# Side-chain substitutions in a minibinder against SsrA-binding protein

The target was bacterial SsrA-binding protein: MYTNRRAHFEYELLERFEAGISLTGSEVKSIRAGGVDFRDAFARLVNGNVELEGLYIPPYKDATYNNHEPRRTRRLLLHREEIRKLQRSLEQKGLTLVPTKLYAKGRRFKVELAVGRGKKLHDKRASEREREAKREMREA

The starting minibinder was: MSKRTKRIMNRIVYIVDGYLSPEEDEKLDYLVKKFFKNGGSKKDYEEAKKYILEQAKKMNQPEDAEEVLRLLKELEQ

All structures and binding outcomes described here were predicted by computation, not measured.

## p.Asp17Glu/p.Tyr19Arg/p.Leu20Met

The binder bearing p.Asp17Glu/p.Tyr19Arg/p.Leu20Met was predicted to underperform the starting design by a wide margin. Originally, Asp17 in binder helix 1 formed a salt bridge with target Arg107, Tyr19 lay against target Leu77 and Leu78, and the Leu20 backbone hydrogen-bonded to target Lys110. The mutant could not be placed reliably. Exchanging an aromatic ring for a charge beside two leucines was plausibly costly, although that substitution was not isolated.

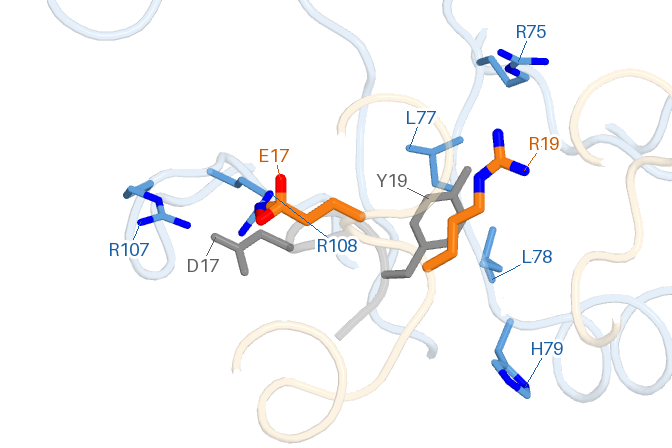
Binder p.Tyr19Arg and p.Asp17Glu, with old side chains gray, new ones orange, and target residues including Leu77, Leu78 and Arg107 blue. Throughout, dashed lines are the polar contacts of just the one model drawn; a bond that most other predictions lack is treated as absent in the text.

## p.Tyr19Arg/p.Gln61Phe/p.Glu63Arg

Where p.Tyr19Arg/p.Gln61Phe/p.Glu63Arg was introduced, predicted affinity fell far below that of the starting design, still the incumbent. Binder loop residue Gln61 had hydrogen-bonded to target Asn49 and Arg75, while Glu63 in helix 4 paired with that arginine. No dependable pose emerged, but the charge reversal may have turned attraction into repulsion, compounding the loss of the Tyr19 ring.

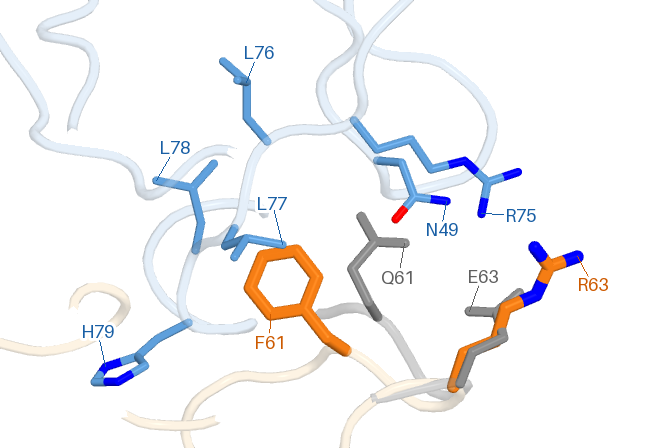
Binder p.Gln61Phe and p.Glu63Arg, superimposed on the earlier pose, with target Asn49 and Arg75.

## p.Asp17Ala/p.Gly18Ser

In the p.Asp17Ala/p.Gly18Ser mutant, the binder's modelled hold was weaker, and its position uncertain. The backbone of binder Gly18 had hydrogen-bonded to target Lys110 and to the backbone of target Gly20. So close an approach probably left little room for serine. Alanine, meanwhile, could not reproduce the salt bridge to target Arg107.

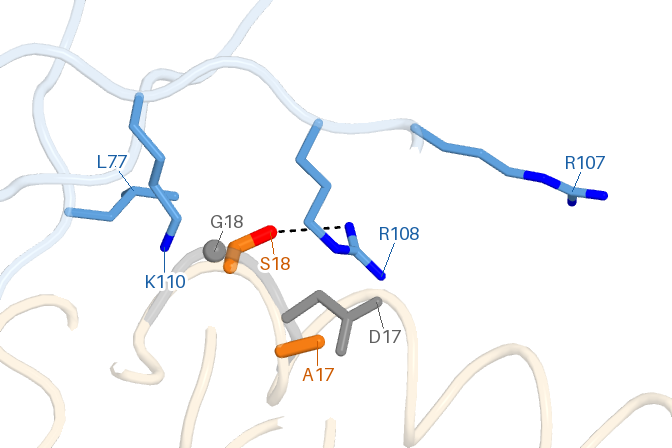
Binder p.Gly18Ser and p.Asp17Ala beside target Leu77, Arg107, Arg108 and Lys110.

## p.Tyr14Phe/p.Glu24Arg/p.Met59Gln

The binder carrying p.Tyr14Phe/p.Glu24Arg/p.Met59Gln fell far short of the incumbent in the predictions. Binder Tyr14 had rested on target Arg108, Glu24 in helix 2 had grazed target His79, and the Met59 backbone had hydrogen-bonded to target Arg80. Without a trustworthy mutant pose, the loss could not be apportioned among the missing hydroxyl, the reversed charge and the more polar loop.

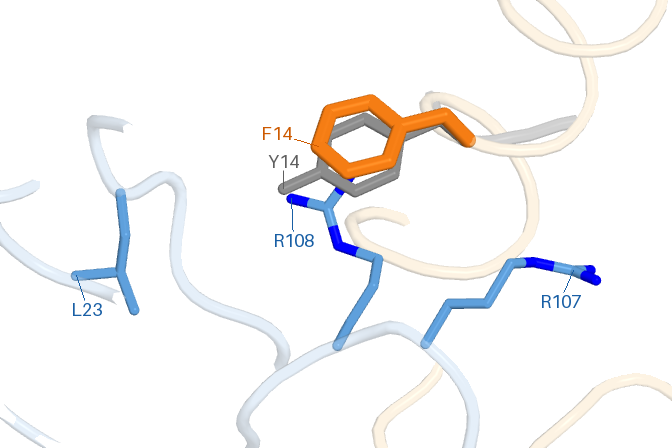
Binder p.Tyr14Phe, overlaid on the earlier pose, with target Leu23, Arg107 and Arg108.

## p.Asp25Ala/p.Asp64Ser

With p.Asp25Ala/p.Asp64Ser, computed affinity declined and no clear binding mode remained. Binder Asp25 in helix 2 had lacked a consistent partner, and Asp64 in helix 4 had only brushed target Leu77, so direct contacts did not explain the result. Removing negative charge may have reduced attraction to this arginine-rich site.

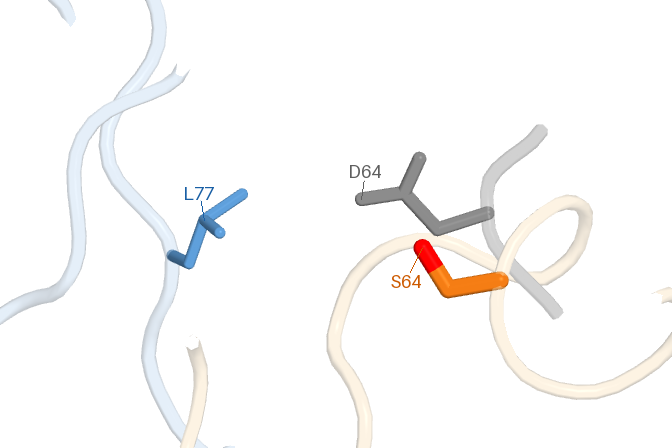
Binder p.Asp64Ser near target Leu77.

## p.Asp17Ser/p.Gln61Val

In the p.Asp17Ser/p.Gln61Val mutant, the predicted hold was stronger, and this design became the incumbent. Binder Ser17 retained the backbone hydrogen bond to target Lys110 but gave up the Arg107 salt bridge and the packing against Arg108. Binder Val61 still leaned on target Arg75, without glutamine's hydrogen bonds to Asn49, Arg75 and the Leu76 backbone. Lost contacts did not explain a gain, though polar interactions sometimes fail to repay the cost of displacing water.

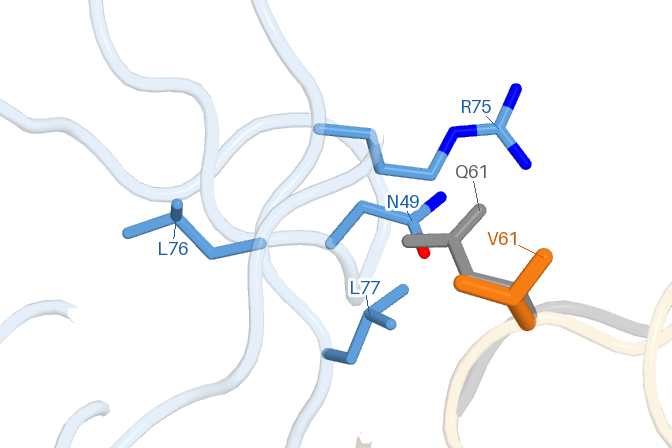
Binder p.Gln61Val among target Asn49, Arg75, Leu76 and Leu77.

## p.Ile15Met/p.Val61Leu

The binder bearing p.Ile15Met/p.Val61Leu was predicted to perform much like the incumbent, which was retained. Binder residue 15 only skimmed target Arg108 in either form. The longer Leu61 reached target Asn49 and Leu77 as well as Arg75, and binder Asp25 acquired a salt bridge with target Arg107. Broader contact thus brought no evident benefit.

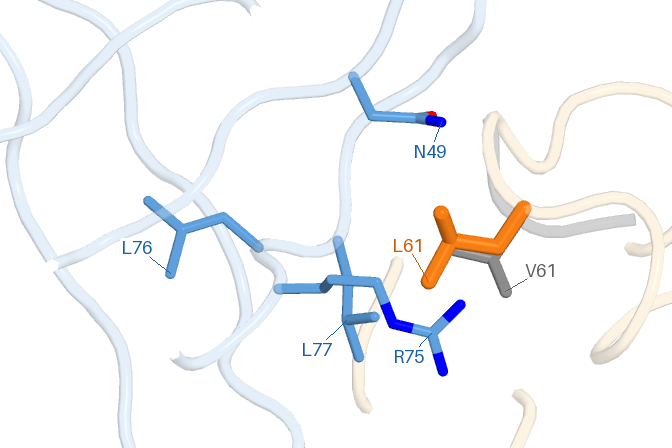
Binder p.Val61Leu with target Asn49, Arg75 and Leu77.

## p.Tyr14Trp/p.Pro22Gly/p.Val61Gln

Where p.Tyr14Trp/p.Pro22Gly/p.Val61Gln was made, modelled affinity was roughly preserved, and the incumbent stayed. Binder Trp14 lay against target Arg107 and Arg108 as tyrosine had, suggesting that either ring could serve. In helix 2, Gly22 lost most of proline's contact with target Lys105, while binder Gln61 recovered hydrogen bonds to target Asn49 and Arg75. These changes may have been individually neutral or may have cancelled.

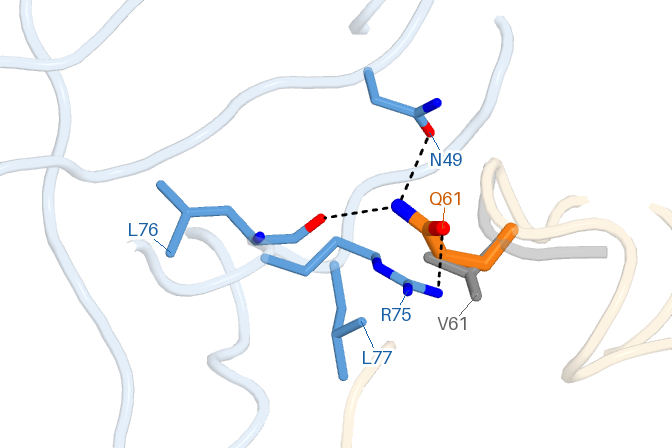
Binder p.Val61Gln beside target Asn49 and Arg75.

## p.Tyr19Trp/p.Val61Leu/p.Glu63Asp

In the p.Tyr19Trp/p.Val61Leu/p.Glu63Asp mutant, the computed hold was far weaker, with no convincing pose. Because binder Leu61 had been tolerated earlier, suspicion fell on its companions. Tryptophan may have been too bulky for tyrosine's place on target Leu77 and Leu78, and aspartate too short to maintain the salt bridge with target Arg75.

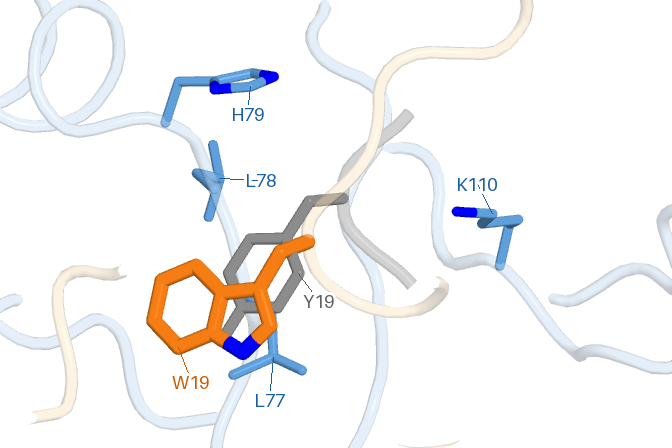
Binder p.Tyr19Trp with target Leu77, Leu78, His79 and Lys110.

## p.Tyr14Glu/p.Gly18Tyr

The binder carrying p.Tyr14Glu/p.Gly18Tyr was expected to underperform the incumbent severely, and its placement was unresolved. Glutamate removed the ring that had covered target Arg107 and Arg108. Tyrosine added a large side chain where the binder backbone had met target Gly20, probably obstructing that approach. Either substitution could have contributed.

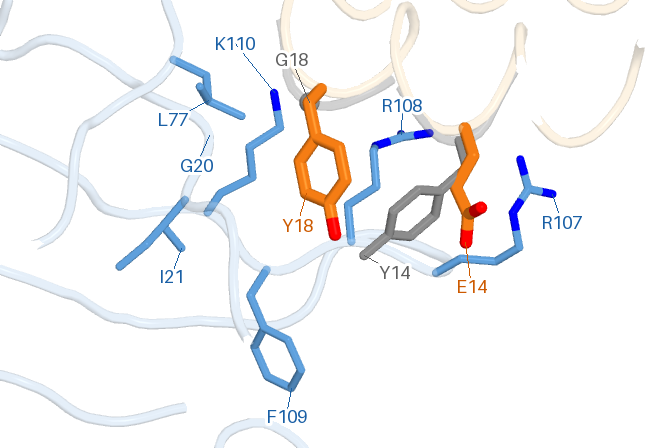
Binder p.Gly18Tyr and p.Tyr14Glu with target Gly20, Arg107, Arg108 and Lys110.

## p.Gln55Thr/p.Val61Asn

With p.Gln55Thr/p.Val61Asn, predicted affinity dropped. In binder helix 3, Thr55 lost glutamine's glancing contact with target His79. Binder Asn61 made only marginal contact with target Asn49 and Arg75, apparently offering neither the packing of valine nor the reach of glutamine.

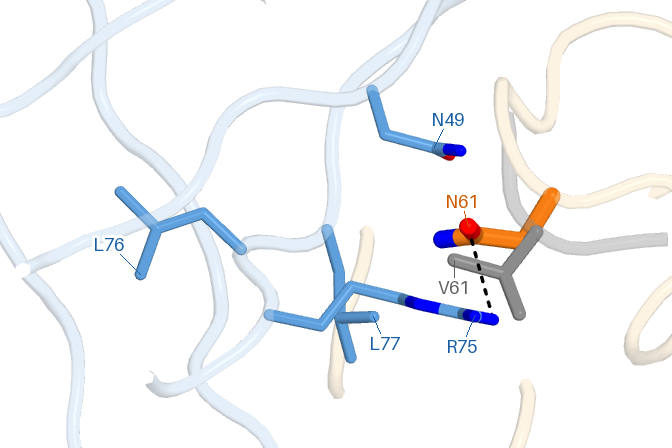
Binder p.Val61Asn near target Asn49 and Arg75.

## p.Val13Ala/p.Gln55Glu/p.Met59Phe

In the p.Val13Ala/p.Gln55Glu/p.Met59Phe mutant, the modelled hold was stronger, and all three substitutions were carried forward. Each position had made only faint contact in the incumbent. Now binder Ala13 settled against target Arg107, Glu55 hydrogen-bonded to target His79, and the Phe59 backbone hydrogen-bonded to target Arg80. Arg107 also gained packing from binder Ser17 and a salt bridge from binder Asp25. Alanine may have let that arginine approach, and a carboxylate is a good acceptor for histidine, but no single substitution could be credited.

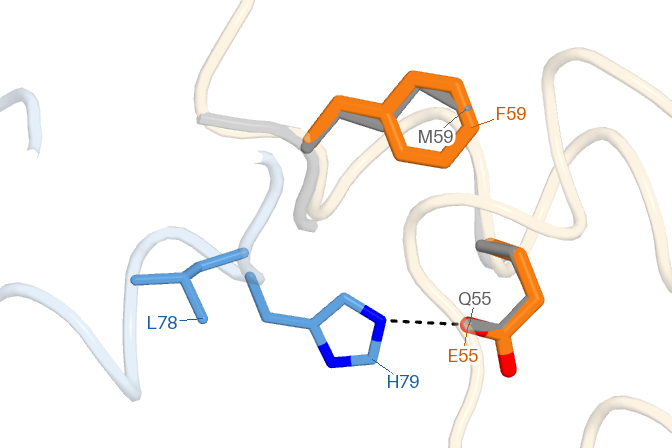
Binder p.Met59Phe and p.Gln55Glu with target Leu78 and His79.

## p.Tyr14Glu/p.Val61Ile

The binder bearing p.Tyr14Glu/p.Val61Ile was predicted to underperform the new incumbent. Binder Ile61 rested on target Arg75 as valine had. Binder Glu14 kept the backbone hydrogen bond to target Arg108 but lost the ring's packing against it and Arg107. Contacts from binder Ala13, Ile15 and Glu55 also disappeared, suggesting that the ring had helped seat the wider interface.

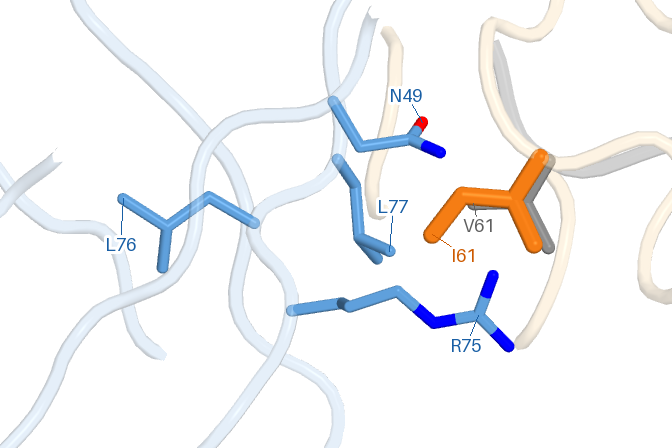
Binder p.Val61Ile with target Asn49, Arg75, Leu76 and Leu77.

## p.Ser21Lys/p.Pro22Gly

Where p.Ser21Lys/p.Pro22Gly was introduced, computed affinity climbed, and the mutant became the incumbent. In the binder loop after helix 1, Ser21 had scarcely reached target Glu18. Lysine lay along that residue, hydrogen-bonded to its backbone and formed a salt bridge with target Glu82. Binder Gly22 largely released target Lys105, and binder Asp25 lost its bridge to target Arg107. A long, positive side chain plausibly suited this acidic patch, although glycine's flexibility may also have helped.

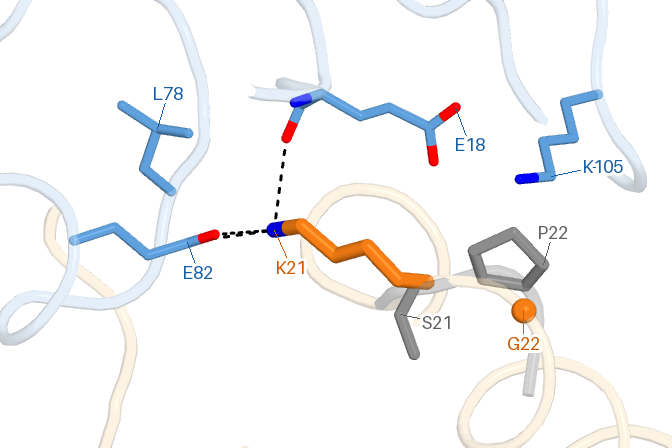
Binder p.Ser21Lys and p.Pro22Gly with target Glu18, Glu82 and Lys105.

## p.Ala13Trp/p.Tyr14Asp

In the p.Ala13Trp/p.Tyr14Asp mutant, the predicted hold was weaker. Binder Trp13 still contacted target Arg107, and Asp14 traded aromatic packing for a salt bridge to it. However, that arginine lost its contacts with binder Ser17 and Asp29, and the binder's Ile15 backbone lost its hydrogen bond to target Arg108. As with glutamate, negative charge at position 14 seemed a poor replacement for a ring, though tryptophan's bulk could have shared the blame.

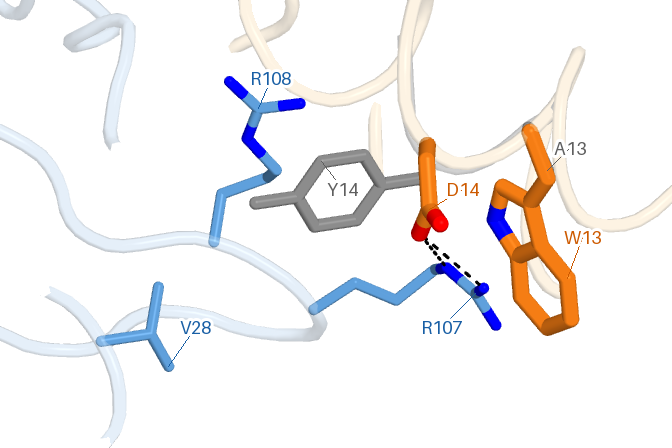
Binder p.Tyr14Asp and p.Ala13Trp with target Val28, Arg107 and Arg108.

## p.Gly18Ala/p.Lys21Tyr

The binder carrying p.Gly18Ala/p.Lys21Tyr was predicted to fare far worse than the incumbent. Binder Ala18 preserved the backbone hydrogen bonds and added packing against target Leu77 and Arg108, yet neighbouring Ile15 and Ser17 lost contacts with target Arg108 and Arg107, respectively. Binder Tyr21 still lay on target Glu18 but lost the bond to its backbone, and a hydrogen bond replaced the salt bridge to target Glu82. Crowding by the methyl group, loss of charge, or both may have been responsible.

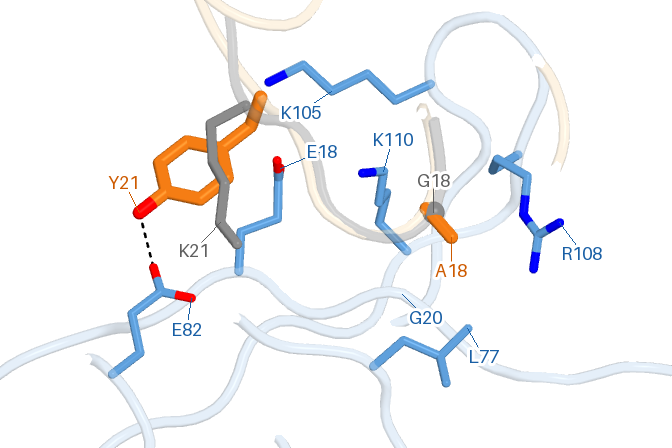
Binder p.Gly18Ala and p.Lys21Tyr with target Glu18, Gly20, Leu77, Glu82 and Arg108.

## The resulting design and the target's preferences

The best design, predicted to bind far better than the starting one, carried p.Val13Ala/p.Asp17Ser/p.Ser21Lys/p.Pro22Gly/p.Gln55Glu/p.Met59Phe/p.Gln61Val.

Its sequence was: MSKRTKRIMNRIAYIVSGYLKGEEDEKLDYLVKKFFKNGGSKKDYEEAKKYILEEAKKFNVPEDAEEVLRLLKELEQ

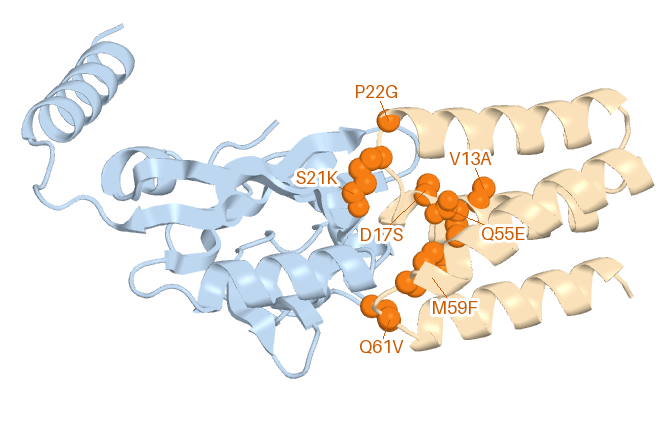
The final complex, with the target pale blue, the binder pale orange and substituted side chains as orange spheres.

The predictions favored a binder anchored by two segments, although every mutant combined substitutions, so individual preferences remain inferences. In and just after helix 1, they favored tyrosine, or perhaps tryptophan, at position 14 against target Arg107 and Arg108, glycine at 18 against target Gly20, tyrosine at 19 on target Leu77 and Leu78, and lysine at 21 beside target Glu18 and Glu82. Alanine at 13 and serine at 17 accompanied gains.

In the second segment, binder residues 57 to 60 hydrogen-bonded along target Leu76, Leu78 and Arg80, largely through backbone groups, with the never-varied Asn60 also engaging target Asn49 and Ile83. Flanking glutamates at 55 and 63 met target His79 and Arg75, while position 61 accommodated valine, leucine or glutamine.

The predictions disfavored mutants with an acidic residue at binder position 14, a side chain at 18, arginine or tryptophan at 19, or a shortened or charge-reversed residue at 63. Preserving the aromatic packing and close backbone approach appeared to matter more than simply adding contacts.